# A nanobody against a Myxococcota DUF2218 protein

The binder covered a mostly helical surface of a DUF2218 domain-containing protein from Myxococcota, where aspartates and glutamates flank an exposed phenylalanine. All structures and effects on binding described here were computed, not measured.

Target sequence: MQQAIIRYAGSYRYDHRAALDRALAVAREQIDLEDDLATLGGGWMRCFVMRGTTVTIELAIPAVAELRFAAAEVFETLSRTAIDGLVEGKIGEQYVDYYPAGADD

Starting nanobody (VHH): QVQLVESGGGLVQAGGSLRLSCAASGAISIIRYYTWFRQAPGKEREFVAAVSGRTPFTTYLPSVKGRFTISRDNAKNTVYLQMSSLKPEDTAVYYCGGLRLGSGDYGDEASYWGQGTQVTVSS

Co-folded model of the target and the binder:
């Protein structure tokens, strides 16, 4: 009945700031305006906090297909070039999504 | 309106391969993600794979990753599901779905559905 929430949390570290900036630029192009409106934190990019060569993520969105696919696309983009880190998605206490760094498979 | 029509289902022996097609017509530019779902008798409908309507992004149910490949051919407005190394547990009706851009229907698994195509994998 009620709308379940999926919470993504974690971080990625990059070799240098330019690599981080490139990954975020690609990820930003994958986020629609409507995705931002669905966020509990005022927009997806506001939930990505940069510090040095690390981006920290705390994103809460409705656990619905379109938004979960968009999140998968974003985190696969961020993880692809990260040298370290992990983002995980949870519904309640159940882990449902896993995006480790360096998953260039 | 968007129309989705599946084809390519059939009977195949375990270990075999099939390619499912989903022909899309109508206002298809509004489709953000194309999806495949399946439903076996007595079970809930299960996500299988998705592909973005605008980028190369794909994602898969873990149990089919490495065996199934989703793709699309924009010239033919068709989405494919190439299934390999098929197992009896892959037996189901397979449905093509489309998720609409900016629909506000974030609660649904798809905005548009096809009629389904039966896949039966014999041992």
């Amino acid at each position: 009945m009620q709308q379940a929430i999926i919470r993504y949390a974690g971080s990625y570290r990059y070799d240098h700031r330019a690599a981080l900036d490139r990954a975020l630029a690609v990820a930003r192009e994958q986020i629609d305006l409507e995705d931002d409106l669905a966020t509990l934190g005022g927009g997806w990019m506001r939930c990505f906090v940069m510090r040095g060569t690390t981006v920290t993520i705390e994103l809460a969105i409705p656990a619905v297909a379109e938004l979960r696919f968009a999140a998968a696309e974003v985190f696969e983009t961020l993880s692809r070039t990260a040298i370290d880190g992990l983002v995980e998605g949870k519904i309640g206490e159940q882990y449902v999504d896993y995006y480790p760094a360096g998953a260039d498979d | 309106q968007v129309q989705l029509v599946e084809s390519g289902g059939g009977l195949v022996q375990a270990g075999g391969s099939l390619r499912l097609s989903c022909a899309a017509s109508g206002a298809i530019s509004i489709i953000r993600y194309y999806t495949w779902f399946r439903q076996a008798p007595g079970k809930e409908r299960e996500f299988v794979a998705a592909v973005s309507g605008r980028t190369p992004f794909t994602t898969y149910l873990p149990s089919v990753k490495g065996r199934f490949t989703i793709s699309r051919d924009n010239a033919k407005n068709t989405v494919y599901l190439q299934m390999s190394s098929l197992k009896p547990e892959d037996t189901a009706v397979y449905y093509c779905g489309g998720l609409r851009l900016g629909s506000g229907d974030y609660g649904d698994e798809a905005s548009y559905w096809g009629q389904g195509t039966q896949v039966t994998v014999s041992s």

Numbering runs sequentially along each chain, not by an antibody scheme. Residues are the binder's unless marked as the target's. Each mutant was made from, and compared with, the best design so far.

## CDR1 and CDR3 around target Glu66

The first mutant combined p.Leu99Trp and p.Gly107Ala in CDR3. Leu99 had rested against target Ala65, Glu66 and Phe69, while Gly107 grazed target Val64. Under these substitutions, predicted binding was far worse. No reliable pose emerged, perhaps because one or both larger side chains lacked room.

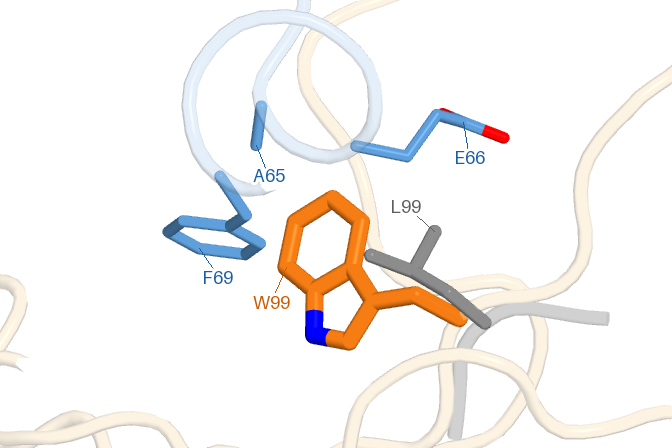
Substitution p.Leu99Trp beside target Ala65, Glu66 and Phe69, with the old side chain gray, the new one orange and target residues blue. Throughout, dashed lines are the polar contacts of just the one model drawn; some don't hold up in repeat predictions, and the text doesn't count them.

Next, p.Arg32Glu came with p.Leu99Ile. Besides packing contacts, Arg32 in CDR1 had made salt bridges to target Asp32, Asp35 and Glu66 and a hydrogen bond to the target Gln30 backbone. The pair greatly weakened predicted binding. The model could not place the binder with confidence. Glutamate would be expected to repel those carboxylates, although its effect was not isolated.

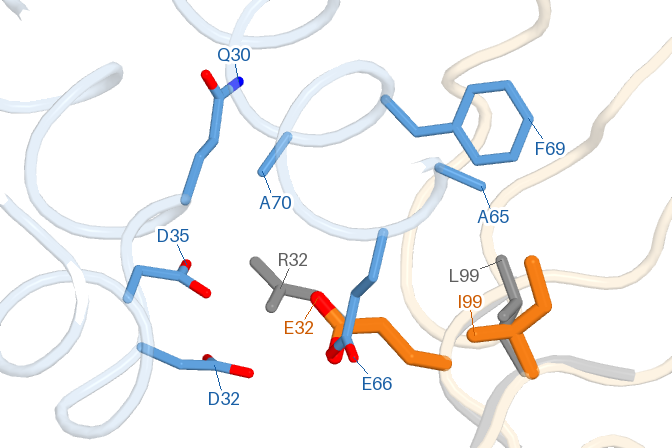
Substitutions p.Arg32Glu and p.Leu99Ile overlaid on the earlier pose, near target Asp32, Asp35, Glu66 and Phe69.

In CDR3, p.Gly102Lys replaced a glycine that only brushed target Glu34 and Glu66. It merited a look because it improved predicted binding, and it was carried forward. The pose shifted: Leu101 gained packing against target Leu37 and Glu66, and Tyr33 against target Ala70, while Arg32 let go of target Glu66. Lys102 itself merely skimmed target Asp36, so general attraction to the acidic surface or a reshaped loop may explain the gain.

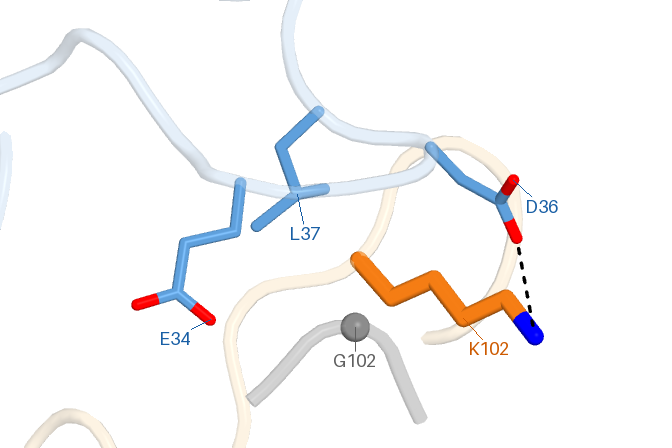
Substitution p.Gly102Lys near target Glu34, Asp36 and Leu37.

## The loop edges facing the acidic patch

Substitutions p.Pro56Asp in CDR2 and p.Gly104Tyr in CDR3 changed residues with no lasting target contact. Set against the best design so far, this mutant's predicted binding was far inferior. Its pose was uncertain, and the contacts offered no explanation.

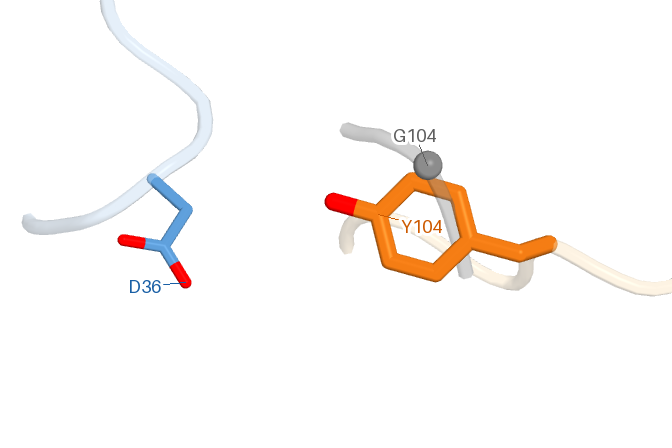
Substitution p.Gly104Tyr overlaid on the earlier pose, near target Asp36.

Another mutant paired p.Gly104Tyr with p.Tyr34Trp, at a CDR1 position that also lacked steady contact. This amounted to a large downgrade in predicted binding. Neither new ring engaged the target. Leu101 left target Leu37 and the Gly107 backbone lost a hydrogen bond to target Glu66, suggesting a disturbed CDR3.

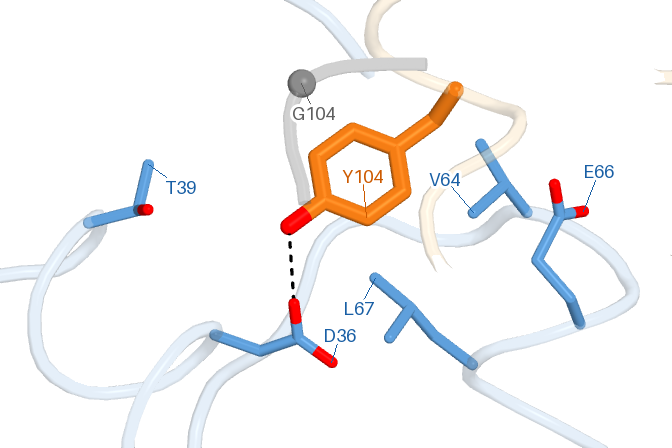
Substitution p.Gly104Tyr near target Asp36, Glu66 and Leu67, with the old binder overlaid on the new pose.

Then came p.Ala50Met, p.Arg54Asn and p.Asp105His. Ala50 had lain against target Phe69, while Arg54 and Asp105 lightly touched target Asp32 and Glu66, respectively. With these changes, computed binding was much worse. No dependable pose was found; crowding at position 50 and loss of the arginine's charge were both plausible causes.

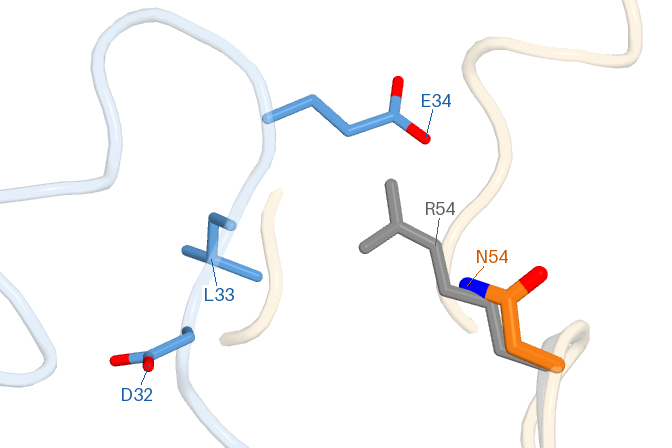
Substitution p.Arg54Asn overlaid on the earlier pose, near target Asp32, Leu33 and Glu34.

The reversion p.Lys102Gly was joined by p.Ala110Asn and p.Ser111Asp. Lys102 had grazed target Asp36 and Ala110 target Glu66; Ser111 had no steady partner. The trio weakened modelled binding. In a shifted pose, Arg32 and the backbones of Gly102 and Ser103 bonded to target Glu66, but Leu101 lost its packing on target Leu37 and Glu66. The more negative charge may have suited this surface poorly.

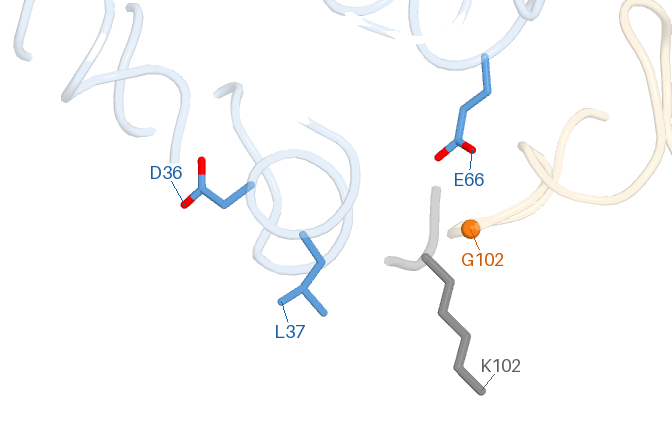
Substitution p.Lys102Gly near target Asp36, Leu37 and Glu66.

Next, p.Gly104Tyr was tried alone, again replacing the unengaged glycine. It was informative because it impaired predicted binding. The tyrosine found no partner, and although Tyr33 gained a hydrogen bond to the target Phe69 backbone, Gly107 lost its bond to target Glu66. In this setting, the glycine's flexibility may have helped shape the loop.

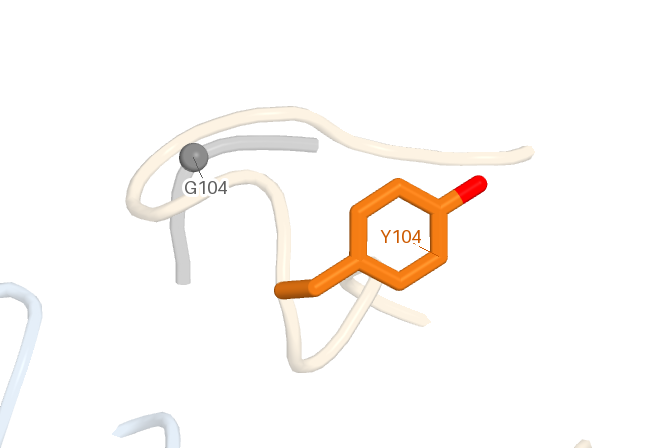
Substitution p.Gly104Tyr, with the old binder overlaid on the new pose and no target residue close enough to draw.

Pairing p.Gly104Tyr with p.Asp105Leu also removed an aspartate that skimmed target Glu66. Compared with the best design so far, predicted binding was inferior. The binder moved, and Tyr104 now reached target Glu66 and Leu67, while Leu105 made no steady contact. Those gains apparently did not repay the lost Leu101 packing and Gly107 hydrogen bond.

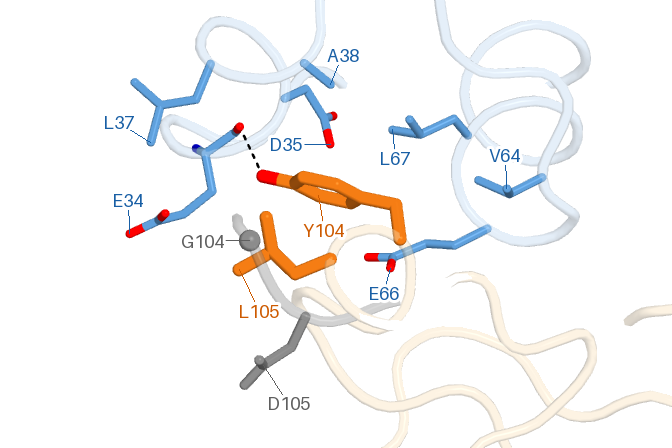
Substitutions p.Gly104Tyr and p.Asp105Leu near target Leu37, Glu66 and Leu67, with the old binder overlaid on the new pose.

## The target's Glu66 and Phe69 face

On its own, p.Leu99Ile altered the side chain lying against target Ala65, Glu66 and Phe69. It counted as a steep downgrade in modelled binding. Isoleucine kept the same partners, but the pose shifted, pulling Tyr33 off target Ala70 and Leu101 off target Leu37 and Glu66. Branching nearer the backbone may have favored an arrangement that this CDR3 fitted poorly.

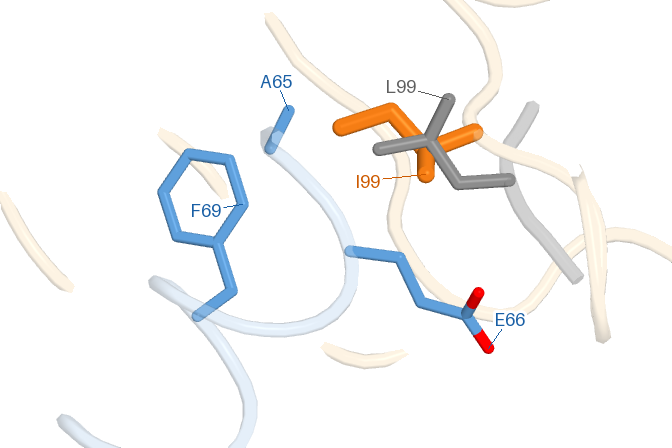
Substitution p.Leu99Ile beside target Ala65, Glu66 and Phe69.

Substitution p.Gly107Asp replaced the glycine whose backbone hydrogen-bonded to target Glu66. Under it, predicted binding was far worse. No trustworthy pose remained, possibly because this loop arrangement put the new carboxylate next to the target's.

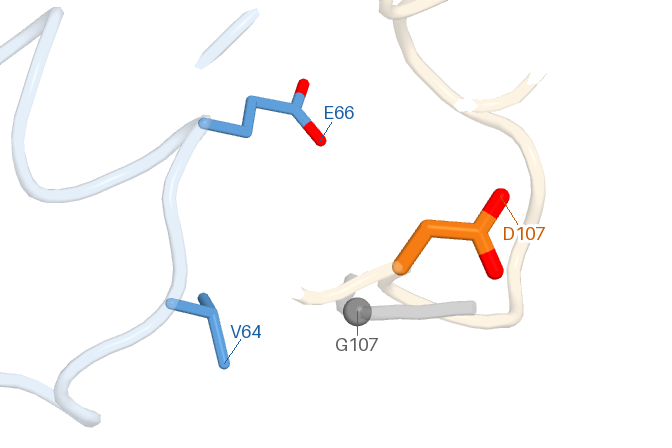
Substitution p.Gly107Asp near target Val64 and Glu66.

The next mutant carried p.Tyr33His, p.Ala50Gly and p.Ser52Gln. Tyr33 had covered target Phe69 and Ala70 and hydrogen-bonded to target Glu73 and the Ala70 backbone. Ala50 had met target Phe69, and Ser52 had brushed target Glu73. Together they sharply weakened predicted binding. The pose became unreliable, perhaps because smaller side chains left the phenylalanine poorly covered.

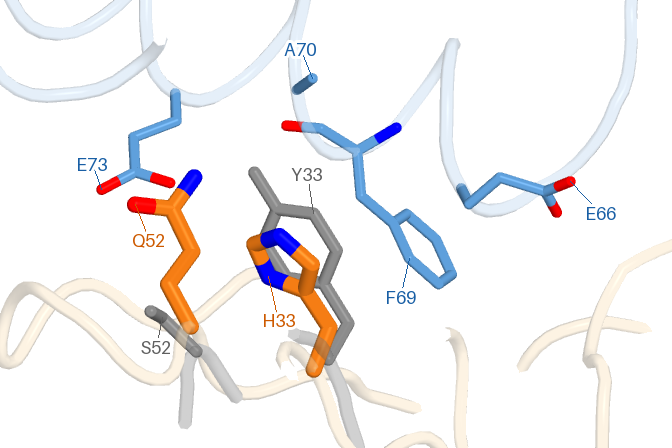
Substitutions p.Tyr33His and p.Ser52Gln overlaid on the earlier pose, near target Phe69, Ala70 and Glu73.

## CDR2 and CDR3 on either side of target Phe69

Substitutions p.Phe57Trp, p.Ser103Trp and p.Gly107Ser came together. Phe57 had rested on target Ala72, Glu73 and Glu76, Ser103 had grazed target Asp36 and Leu37, and Gly107 had bonded to target Glu66. The set was notable because it severely impaired computed binding. No convincing pose formed; each change added bulk, and any could have been responsible.

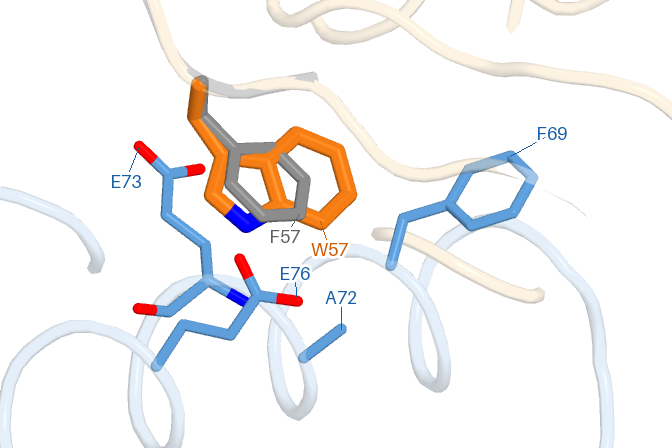
Substitution p.Phe57Trp overlaid on the earlier pose, near target Phe69, Ala72, Glu73 and Glu76.

In another mutant, p.Leu101Lys accompanied p.Asp105Leu. Leu101 had nestled against target Leu37, Glu66 and Leu67, with Asp105 just reaching target Glu66. Against the best design so far, its predicted binding was much inferior. The binder had no well-defined placement, possibly because lysine was a poor replacement for a leucine engaged in hydrophobic packing.

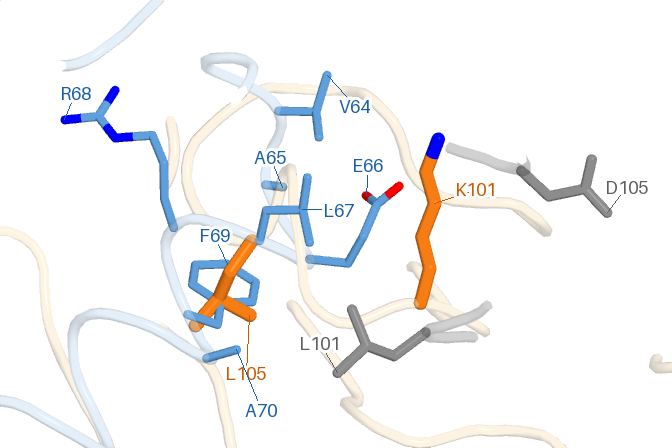
Substitutions p.Leu101Lys and p.Asp105Leu overlaid on the earlier pose, near target Val64, Glu66 and Leu67.

Then p.Leu99Ile, p.Gly104Tyr and p.Asp105Leu were combined. Leu99 had contacted target Ala65, Glu66 and Phe69, Gly104 nothing steadily, and Asp105 target Glu66 only faintly. The combination was an upgrade to predicted binding and was kept.

In the shifted pose, Tyr104 hydrogen-bonded to target Asp36 and packed against target Asp36, Leu40, Glu66 and Leu67. Ile99 held target Glu66 and Phe69, Leu105 grazed target Thr39, and Arg32 regained its salt bridge to target Glu66. Leu101 gave up its packing on target Leu37 and Glu66. Since p.Leu99Ile and the other pair had each fared worse separately, the changes seemed interdependent, with isoleucine perhaps favoring a pose in which tyrosine could take over from Leu101.

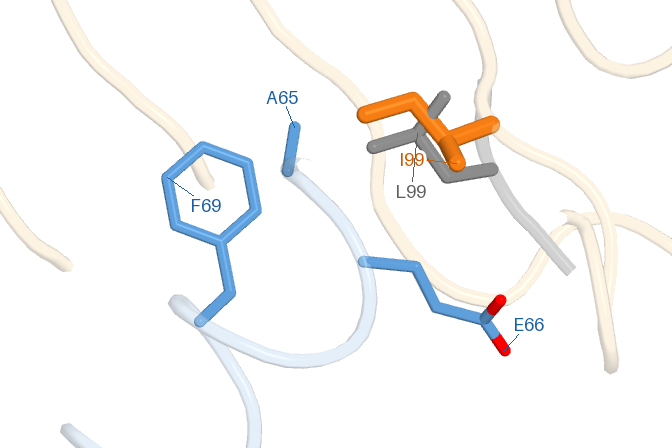
Substitution p.Leu99Ile beside target Ala65, Glu66 and Phe69.

On this background came p.Leu101Lys and p.Gly107Asp. Leu101 now only brushed target Glu66, and Gly107 had no lasting contact. Under the pair, predicted binding was better, and both were carried forward. Lys101 skimmed target Glu66 and Asp107 target Met1. Arg54 gained packing on target Gln30 and Phe57 on target Phe69, which Thr35 left. Both positions had probably become tolerant once freed from their earlier roles, though the contacts did not clearly explain the gain.

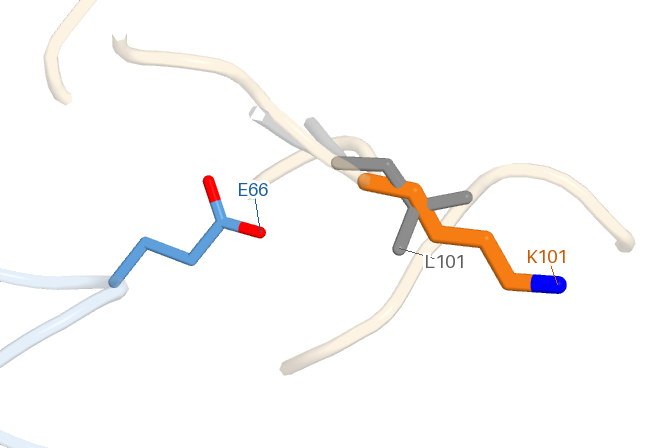
Substitution p.Leu101Lys near target Glu66.

Substitution p.Phe57Ile replaced the CDR2 ring that spanned target Phe69, Ala72, Glu73 and Glu76. It greatly weakened predicted binding. No reliable pose was obtained, suggesting that a smaller, branched side chain could not cover the helix as the flat ring had.

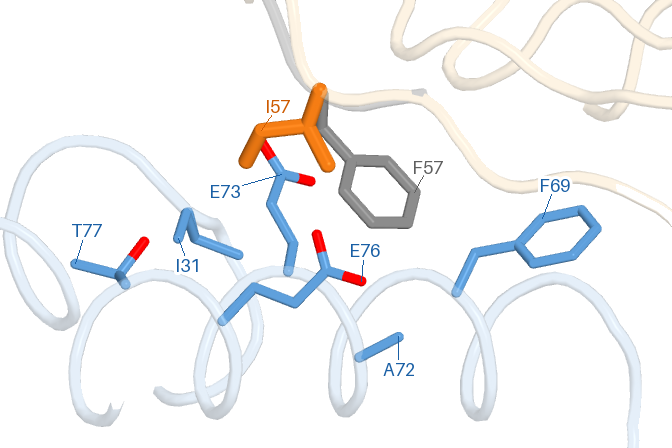
Substitution p.Phe57Ile overlaid on the earlier pose, near target Phe69, Ala72, Glu73 and Glu76.

## What the target wants

The best design overall carried p.Leu99Ile, p.Leu101Lys, p.Gly102Lys, p.Gly104Tyr, p.Asp105Leu and p.Gly107Asp, all in CDR3. It was predicted to bind far better than the starting nanobody, with a confidently modelled interface.

Final sequence: QVQLVESGGGLVQAGGSLRLSCAASGAISIIRYYTWFRQAPGKEREFVAAVSGRTPFTTYLPSVKGRFTISRDNAKNTVYLQMSSLKPEDTAVYYCGGIRKKSYLYDDEASYWGQGTQVTVSS

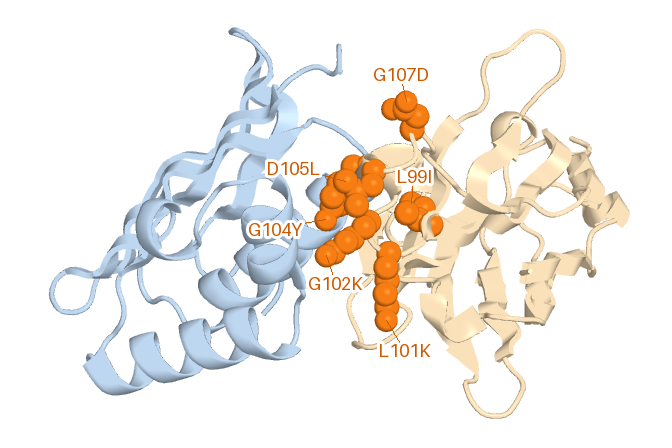
The final complex, with the target pale blue, the binder pale orange and side chains that differ from the start as orange spheres.

The predictions favored a close-fitting, largely hydrophobic cover over target Phe69, supplied by Tyr33, Phe47, Ala50, Phe57, Thr59 and Ile99. Tyr33 and Thr55 added hydroxyls that bonded to target Glu73.

Around that core, they favored positive side chains facing the acids: Arg32 with target Asp36 and Glu66, Arg54 with target Asp32, and Lys102 with target Asp35. Ser103 and the Lys102 backbone also hydrogen-bonded to target Glu66. Tyr104 offered a ring to target Leu40 and Leu67 and a hydrogen bond to target Asp36, with Leu105 against target Thr39, but this tyrosine was favored only alongside both Ile99 and Leu105.

The predictions argued against trading Phe57 for a branched aliphatic residue and, less directly, against resizing Tyr33 or Ala50 or removing the arginines. They also disfavored charges at positions 101 and 107 while those residues still gripped the target, so CDR3 substitutions were best judged together, in the pose they produced.